The target was a YqeG family HAD IIIA-type phosphatase from Prochlorococcus.

Target sequence: MIRINIKELLIPNWKVNDKISKISINDLSSKNVKALILDVDGTLISGKKPVLSSDIKNWIDNSKKYFYIYLFSNNPYKSRIKLIADELDLEFTYSGGKPSKKKLKKIIDKIPYSSNEVAIIGDRVFTDILVGNRLGMYTILVDSVDYYGKRIEKNNFQSIERYLARIITGGFS

Starting minibinder sequence: NEEEEDEEDDEANAKLFIVLNAGEGGASTLKANLQVAKDRLAKAKSKLEERGTQDSEDRIVNALGMFLMALVMYLFSLL

Modelled complex:
Amino acid sequence: MIRINIKELLIPNWKVNDKISKISINDLSSKNVKALILDVDGTLISGKKPVLSSDIKNWIDNSKKYFYIYLFSNNPYKSRIKLIADELDLEFTYSGGKPSKKKLKKIIDKIPYSSNEVAIIGDRVFTDILVGNRLGMYTILVDSVDYYGKRIEKNNFQSIERYLARIITGGFS
Amino acid sequence: NEEEEDEEDDEANAKLFIVLNAGEGGASTLKANLQVAKDRLAKAKSKLEERGTQDSEDRIVNALGMFLMALVMYLFSLL
Repeated sequence: MIRINIKELLIPNWKVNDKISKISINDLSSKNVKALILDVDGTLISGKKPVLSSDIKNWIDNSKKYFYIYLFSNNPYKSRIKLIADELDLEFTYSGGKPSKKKLKKIIDKIPYSSNEVAIIGDRVFTDILVGNRLGMYTILVDSVDYYGKRIEKNNFQSIERYLARIITGGFS
Repeated sequence: NEEEEDEEDDEANAKLFIVLNAGEGGASTLKANLQVAKDRLAKAKSKLEERGTQDSEDRIVNALGMFLMALVMYLFSLL
């Protein structure tokens, strides 16, 4: 009998409890991180409109000085992701298929970093954290942002996801 | 028949993410999507018991992740 233990795969290495722009670049460097895989919808922009706040844009522009950065989105609408990628001058994948490993593995295999030197940053446990842990990356869970780039503290969707993840992992933290 | 299974997974994934990214779908649509994800998880588990391969285990984890996302979407729609 084969048992699949998903519990460890749903636990992020770092739960920030804030939006992505509150992550210290020095703290990332201390984790042996050299490359960042960034989710887009919910993480960099709201899921509603493709507007990038100056706060988050500045964080990414600063982070580019120290890390290789790649955008990796499940969004099937290329033009939405391309608009953001062009503004940031970054490469991207759309229709990424997270938590499937297939497409993200191809990206990781093309860059000169091993998986343990790559951080994946996203707001979704069952896609971003799950795929990152499956590939041996450093997984960072952030809060979602609204249209103005502000942290969403009480997001019912995110709350349901994190509640289910806590039940599955046995963690009430 | 792995190529056919990959195509089925890709199709199911695309359908789920169209609903997620469009922000559309009432509870009945999301419940139907949840049932599809549940059926695919059961199929993946059955094939693991039959085959017992690493590829079969990867397919179960994929299907489980998609089921959990569909469940979150459905539960959210009830609020």

All structures and outcomes here came from computed predictions, not from measurements.

## Design 1

Predicted binding strength for the G52P/M73N variant was higher than for the starting design. On binder helix 3, M73 had rested against target F157, whereas N73 formed a hydrogen bond to target R124. In a binder loop, proline filled out the marginal contact between G52 and target I2. Either the polar pairing or the added nonpolar surface could have helped. This became the working design.

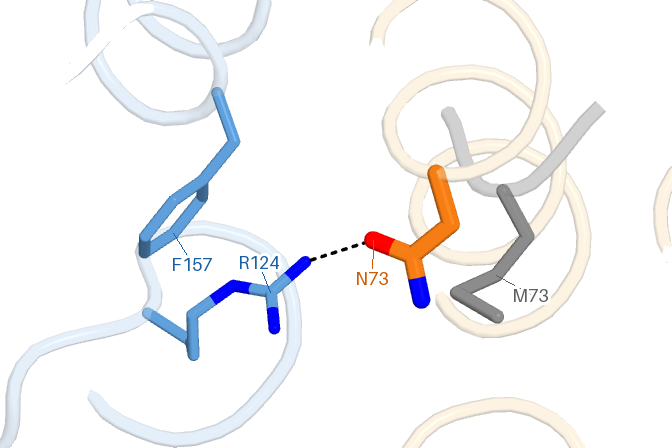
M73N beside target R124 and F157, with the old side chain gray, the new one orange and target residues blue. Only one of the repeated predictions is pictured each time, with dashes for its possible hydrogen bonds; the description keeps to bonds found in a majority of the models.

## Design 2

With P52I/D58Y/L75W, the binder was predicted to rank far below the working design. No reliable bound arrangement emerged, so the new contacts could not be read. Binder P52 had lain against target I2 and binder L75 against target I160, while D58 on helix 3 had formed salt bridges with target K101 and R134. Removing that charge was one plausible cause. All three replacements were dropped.

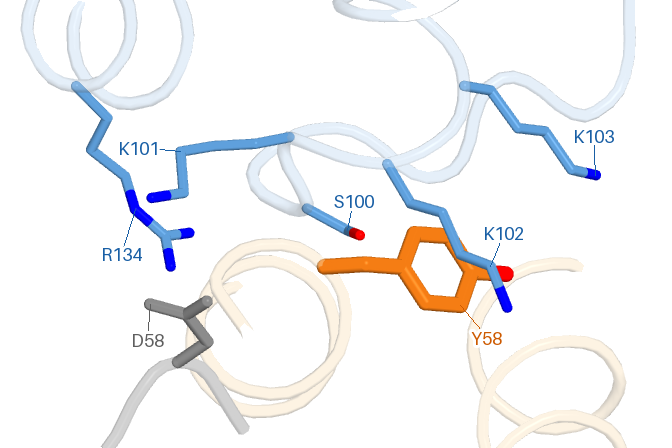
D58Y laid onto the earlier design's pose, near target K101, K102 and R134.

## Design 3

As a result of L30Q/L48A/V72T, predicted affinity rose. On helix 3, T72 kept valine's contacts with target F157, I160 and E161 but not F126; a hydroxyl may suit this partly polar site. On helix 2, position 30 stayed off the interface and position 48 remained marginal. Elsewhere, binder F17 reached target G97 and binder L75 reached target L164, while losses included a salt bridge from binder D6 to target K102. No replacement could be credited alone, and all were carried forward.

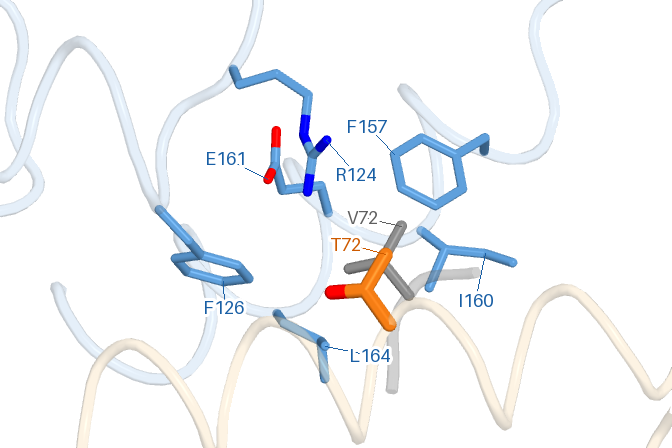
V72T among target F126, F157, I160 and E161.

## Design 4

Following I60M/T72M, the modelled complex was less stable. On helix 3, I60 had nestled against target I2 and I4, but methionine found no lasting partner. M72 added target F126 to threonine's contacts, while binder F76 lost target I160. The long, flexible side chains may have fitted these sites poorly despite being hydrophobic. Neither was kept.

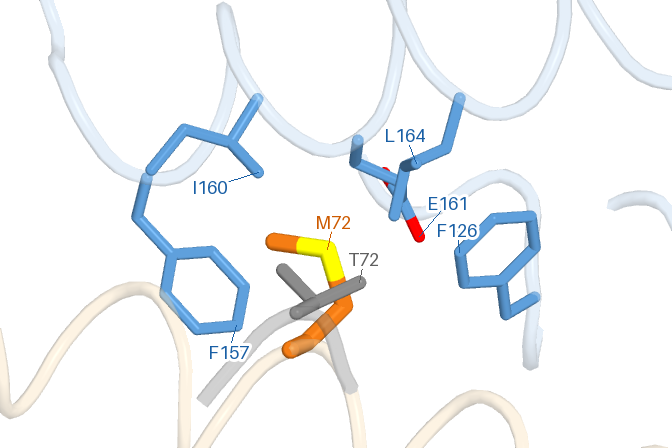
T72M with target F126, F157, I160 and E161.

## Design 5

The D58W/G65F variant was computed to be destabilizing for binding. G65 on helix 3 had only grazed target P99, F126 and L130. Phenylalanine met a broad patch including target R124, F126 and F157, with the binder in a different pose. W58 exchanged the aspartate's salt bridges for contacts with target I6, P99 and L130. Added bulk, lost charge or both may have displaced the binder. The working design stood.

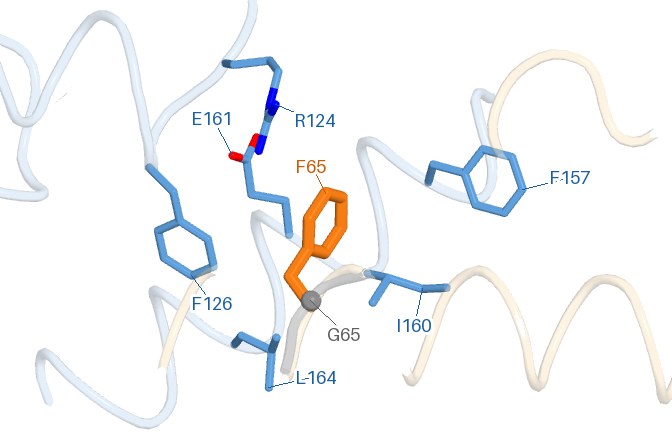
G65F with the old binder laid onto the new pose, near target R124, F126 and F157.

## Design 6

For the F17L variant, predicted binding was stronger than for the working design. On helix 1, F17 had touched target N74 and G97. Leucine kept only G97, and the neighbouring binder I18 gained contact with target P76. The smaller side chain may have let the helix settle better against these target loops. F17L was carried forward.

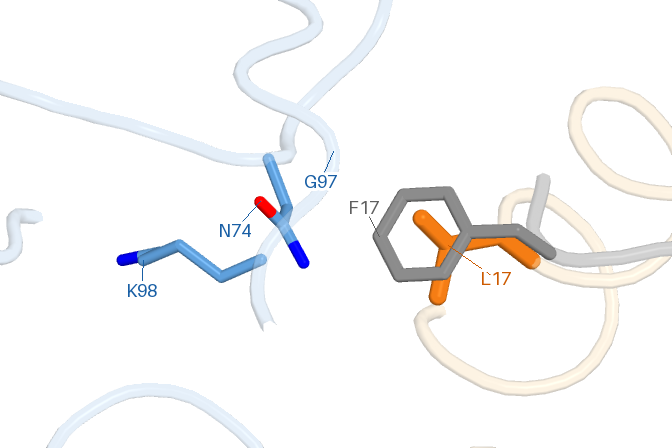
F17L beside target N74, G97 and K98.

## Design 7

With N62D/M69G/F76I, all on helix 3, the binder ranked below the working design in predicted binding. D62 turned a hydrogen bond with target R134 into a salt bridge. However, G69 gave up methionine's contact with target T127 and only brushed F126, and I76 kept target F157 and I160 but lost N156. Reduced packing, along with glycine's tendency to loosen helices, may explain the decline. The set was discarded.

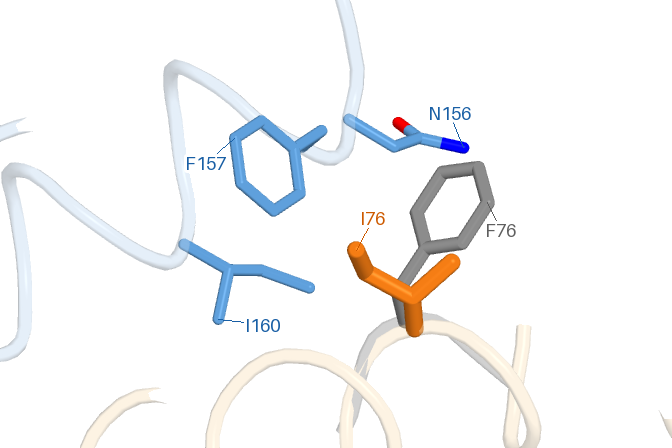
F76I against target N156, F157 and I160.

## Design 8

After I18Q/F76L, predicted affinity was essentially unchanged. Q18 on helix 1 lay against target P76 as isoleucine had, and binder L76 preserved phenylalanine's contacts with target N156, F157 and I160. Binder N21 picked up target N74. An aromatic ring thus seemed unnecessary at binder position 76, but neither replacement was adopted here.

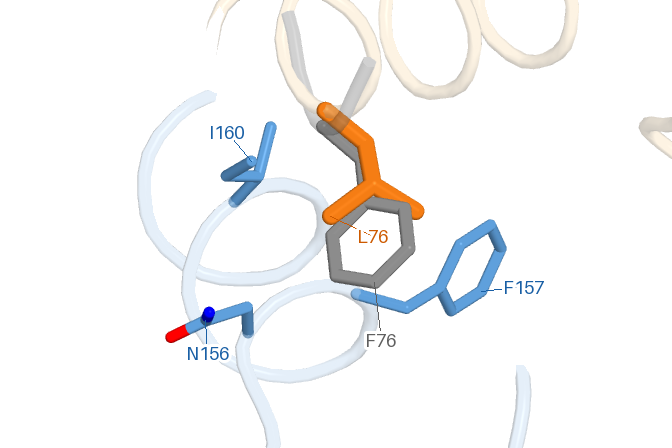
F76L beside target N156, F157 and I160.

## Design 9

Following P52G/I60A/F76L, the complex was predicted to be more stable. Restoring the loop glycine removed a faint contact with target I2, A60 kept target I4 but not I2, and L76 retained phenylalanine's partners.

Binder V61 lost target I4, but on helix 2, K45 now met that residue and E49 met target M1. Binder N21 gained a backbone hydrogen bond with target R124. A freer loop and a smaller residue at 60 may have let the helices reseat, although neither was tested alone. This became the working design.

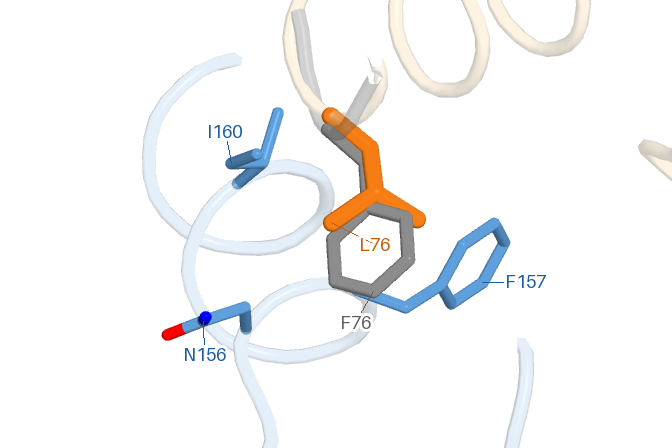
F76L with target N156, F157 and I160 nearby.

## Design 10

For K45I/D58W, the computed verdict was strongly destabilizing. W58 still touched target K101 and kept the backbone hydrogen bond with target R134, but both salt bridges were gone. I45 left target I4 and scarcely reached I2, and binder N21 lost its bond to target R124. The result again suggested that this basic patch preferred an acid at 58, though K45I may have contributed. Both were dropped.

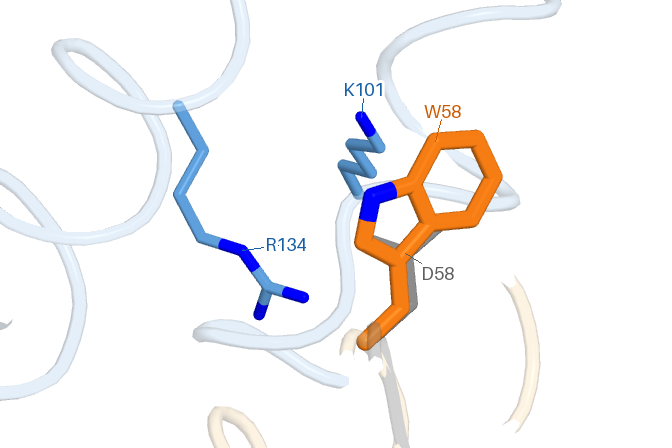
D58W next to target K101 and R134.

## Design 11

Predicted binding strength for the E49L variant seemed level with the working design. E49 on helix 2 had touched target M1 and I2 and hydrogen-bonded to the I2 backbone, whereas leucine made no persistent contact. These interactions apparently mattered little, perhaps because chain ends are often mobile. E49 stayed.

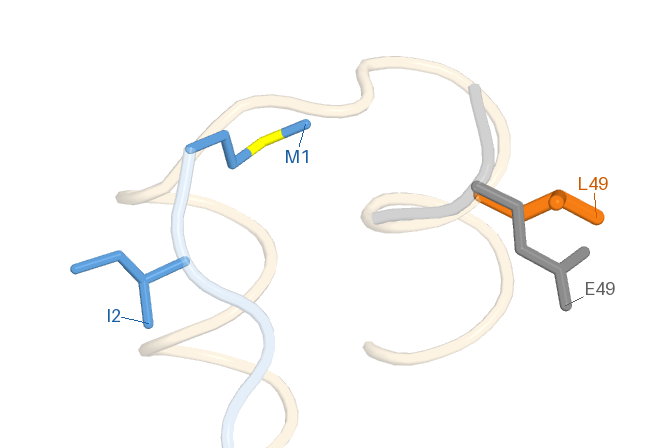
E49L near target M1 and I2.

## Design 12

With E24D/A48L, the binder was expected to rank alongside the working design. Loop position 24 had no regular target partner with either acid. On helix 2, A48 had only skimmed target I2, while leucine leaned on both I2 and I4. The contacts did not explain why this extra hydrophobic packing brought no gain. Neither replacement was retained.

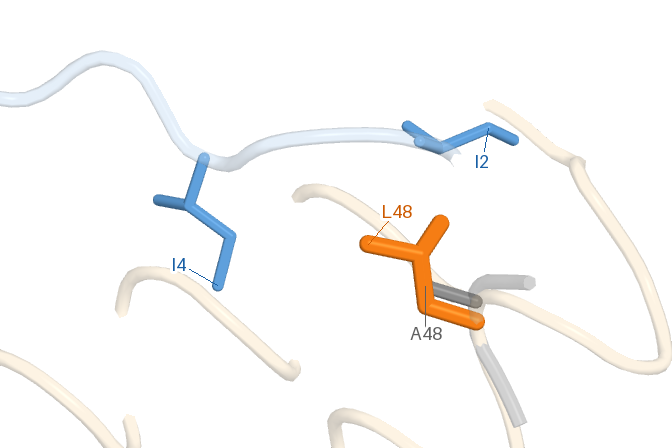
A48L beside target I2 and I4.

## Design 13

As a result of D58E/L64K/L68F, modelled affinity was neither gained nor lost. E58 kept the salt bridge to target K101 and the backbone hydrogen bond with R134, but lost the R134 salt bridge. Further along helix 3, K64 touched target I6 as leucine had, presumably through its aliphatic stem. F68 added target I6 to the existing F126 and I168 contacts. Target I4 regained binder V61 and lost binder K45. Conserving the acid and the nonpolar contacts probably made the set tolerable, but it was not adopted.

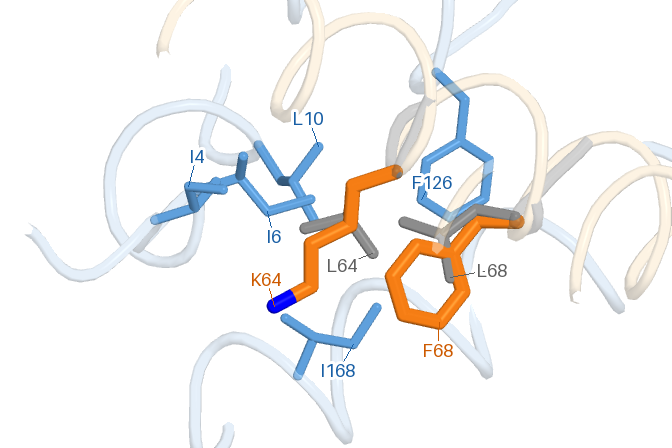
L68F and L64K among target I4, I6, F126 and I168.

## Design 14

Following E49Y/L68Y, the computed complex was about equally stable. Y49 stayed against target I2 but lost M1 and the hydrogen bond. Y68, like phenylalanine, reached target I6 as well as F126 and I168. That hydrophobic site seemed to accept a ring without clearly rewarding it. The working design was unchanged.

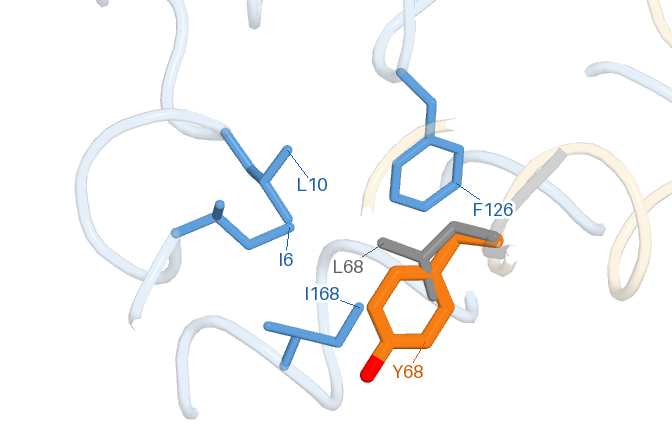
L68Y with target I6, L10, F126 and I168.

## Design 15

The single replacement N21Y was predicted to be neutral for binding. This helix 1 position kept its backbone hydrogen bond with target R124, and tyrosine added contacts with target N74 and N75. Covering polar loop residues may have offered little net benefit. N21 was retained.

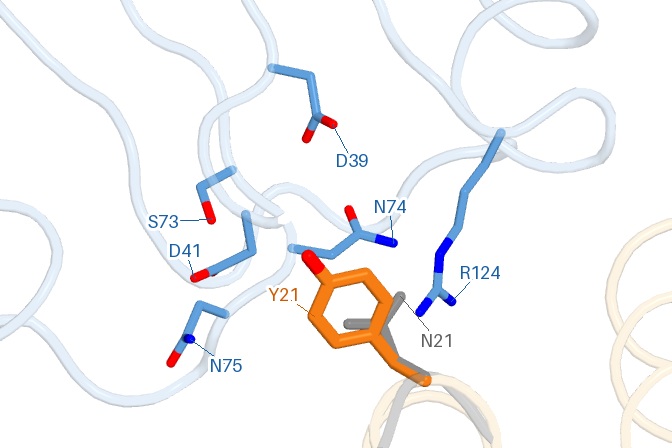
N21Y near target N74, N75 and R124.

## Design 16

For E49K/E57Y/N62D, expected binding strength roughly matched the working design. On helix 3, E57 had made glancing contact with target I2 and R3; tyrosine lay on I2 and I4 and hydrogen-bonded to the target N5 backbone. K49 kept target M1 and I2 without glutamate's hydrogen bond, and binder A60 lost target I4. D62 formed a salt bridge with target R134 as binder D58 lost its own, and binder R59 came near the like-charged target K102. Gains and losses may have cancelled. None was carried forward.

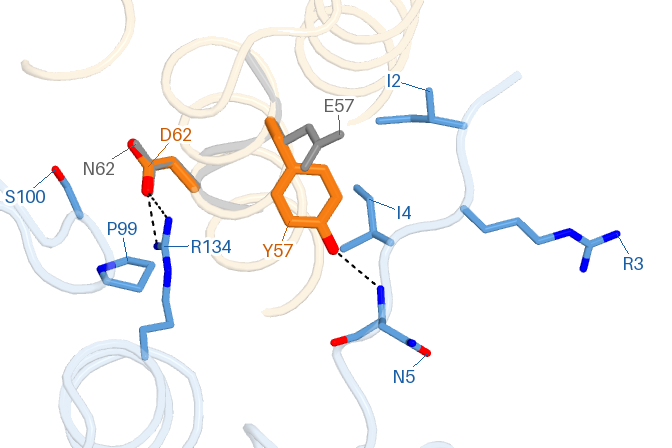
N62D and E57Y with target I2, I4, N5, S100 and R134.

## Design 17

With N62F/T72V/L76D, the binder fell below the working design in predicted affinity. F62 touched target P99 and S100 but lacked asparagine's hydrogen bond to R134, and V72 regained target F126. D76 kept only target F157, losing N156 and I160 and putting a charge against a nonpolar surface, a likely cost. Binder L64 gained target I4, but helix 1 lost its links to target P76 and R124. The causes could not be separated, and the set was dropped.

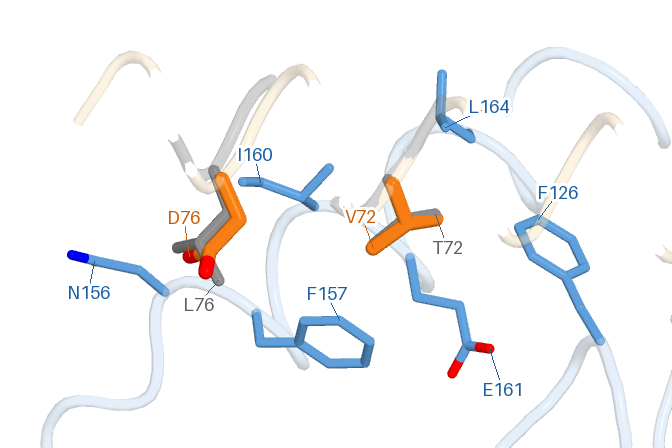
T72V and L76D among target F126, N156, F157 and I160.

## Final design

Design 9 ranked best overall, far above the start in predicted binding and with a confidently modelled interface. It carried F17L/L30Q/L48A/I60A/V72T/M73N/F76L, position 52 having returned to glycine.

Final sequence: NEEEEDEEDDEANAKLLIVLNAGEGGASTQKANLQVAKDRLAKAKSKAEERGTQDSEDRAVNALGMFLMALTNYLLSLL

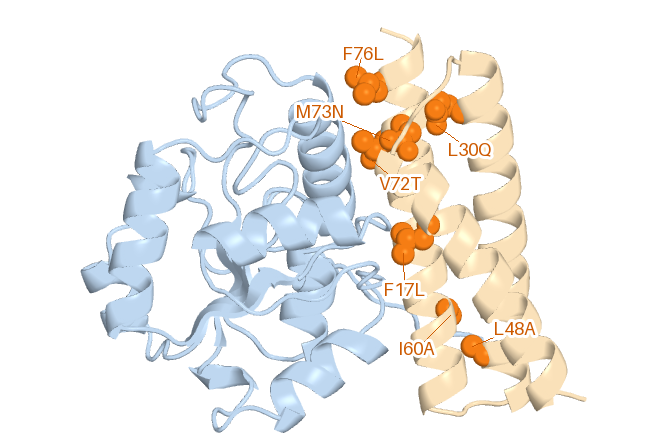
The whole final complex, with the target pale blue, the binder pale orange and side chains that differ from the start as orange spheres.

## What the predictions favored

Helix 3 carried most of the interface. The predictions favored nonpolar side chains at binder 68, 71, 75 and 76 against target F126, F157, I160, L164 and I168, with a compact threonine at 72. Leucine or an aromatic residue served at 68, and leucine or phenylalanine at 76.

Opposite target K101 and R134, they favored an acid at binder 58 and a polar partner such as asparagine at 62. The salt bridge from 58 to K101 persisted in the tolerated variants, whereas that to R134 appeared dispensable.

On helix 1, leucine was preferred to phenylalanine at 17, the only predicted gain isolated to one replacement. Alanine at 60 and asparagine at 73 arrived within favorable combinations. Extra bulk at 21, 48 or 57 added contacts without evident benefit.

The predictions argued against aromatics at 58, 62 or 65, methionine at 60 or 72, glycine at 69, and aspartate or isoleucine at 76, although each was seen only alongside other replacements.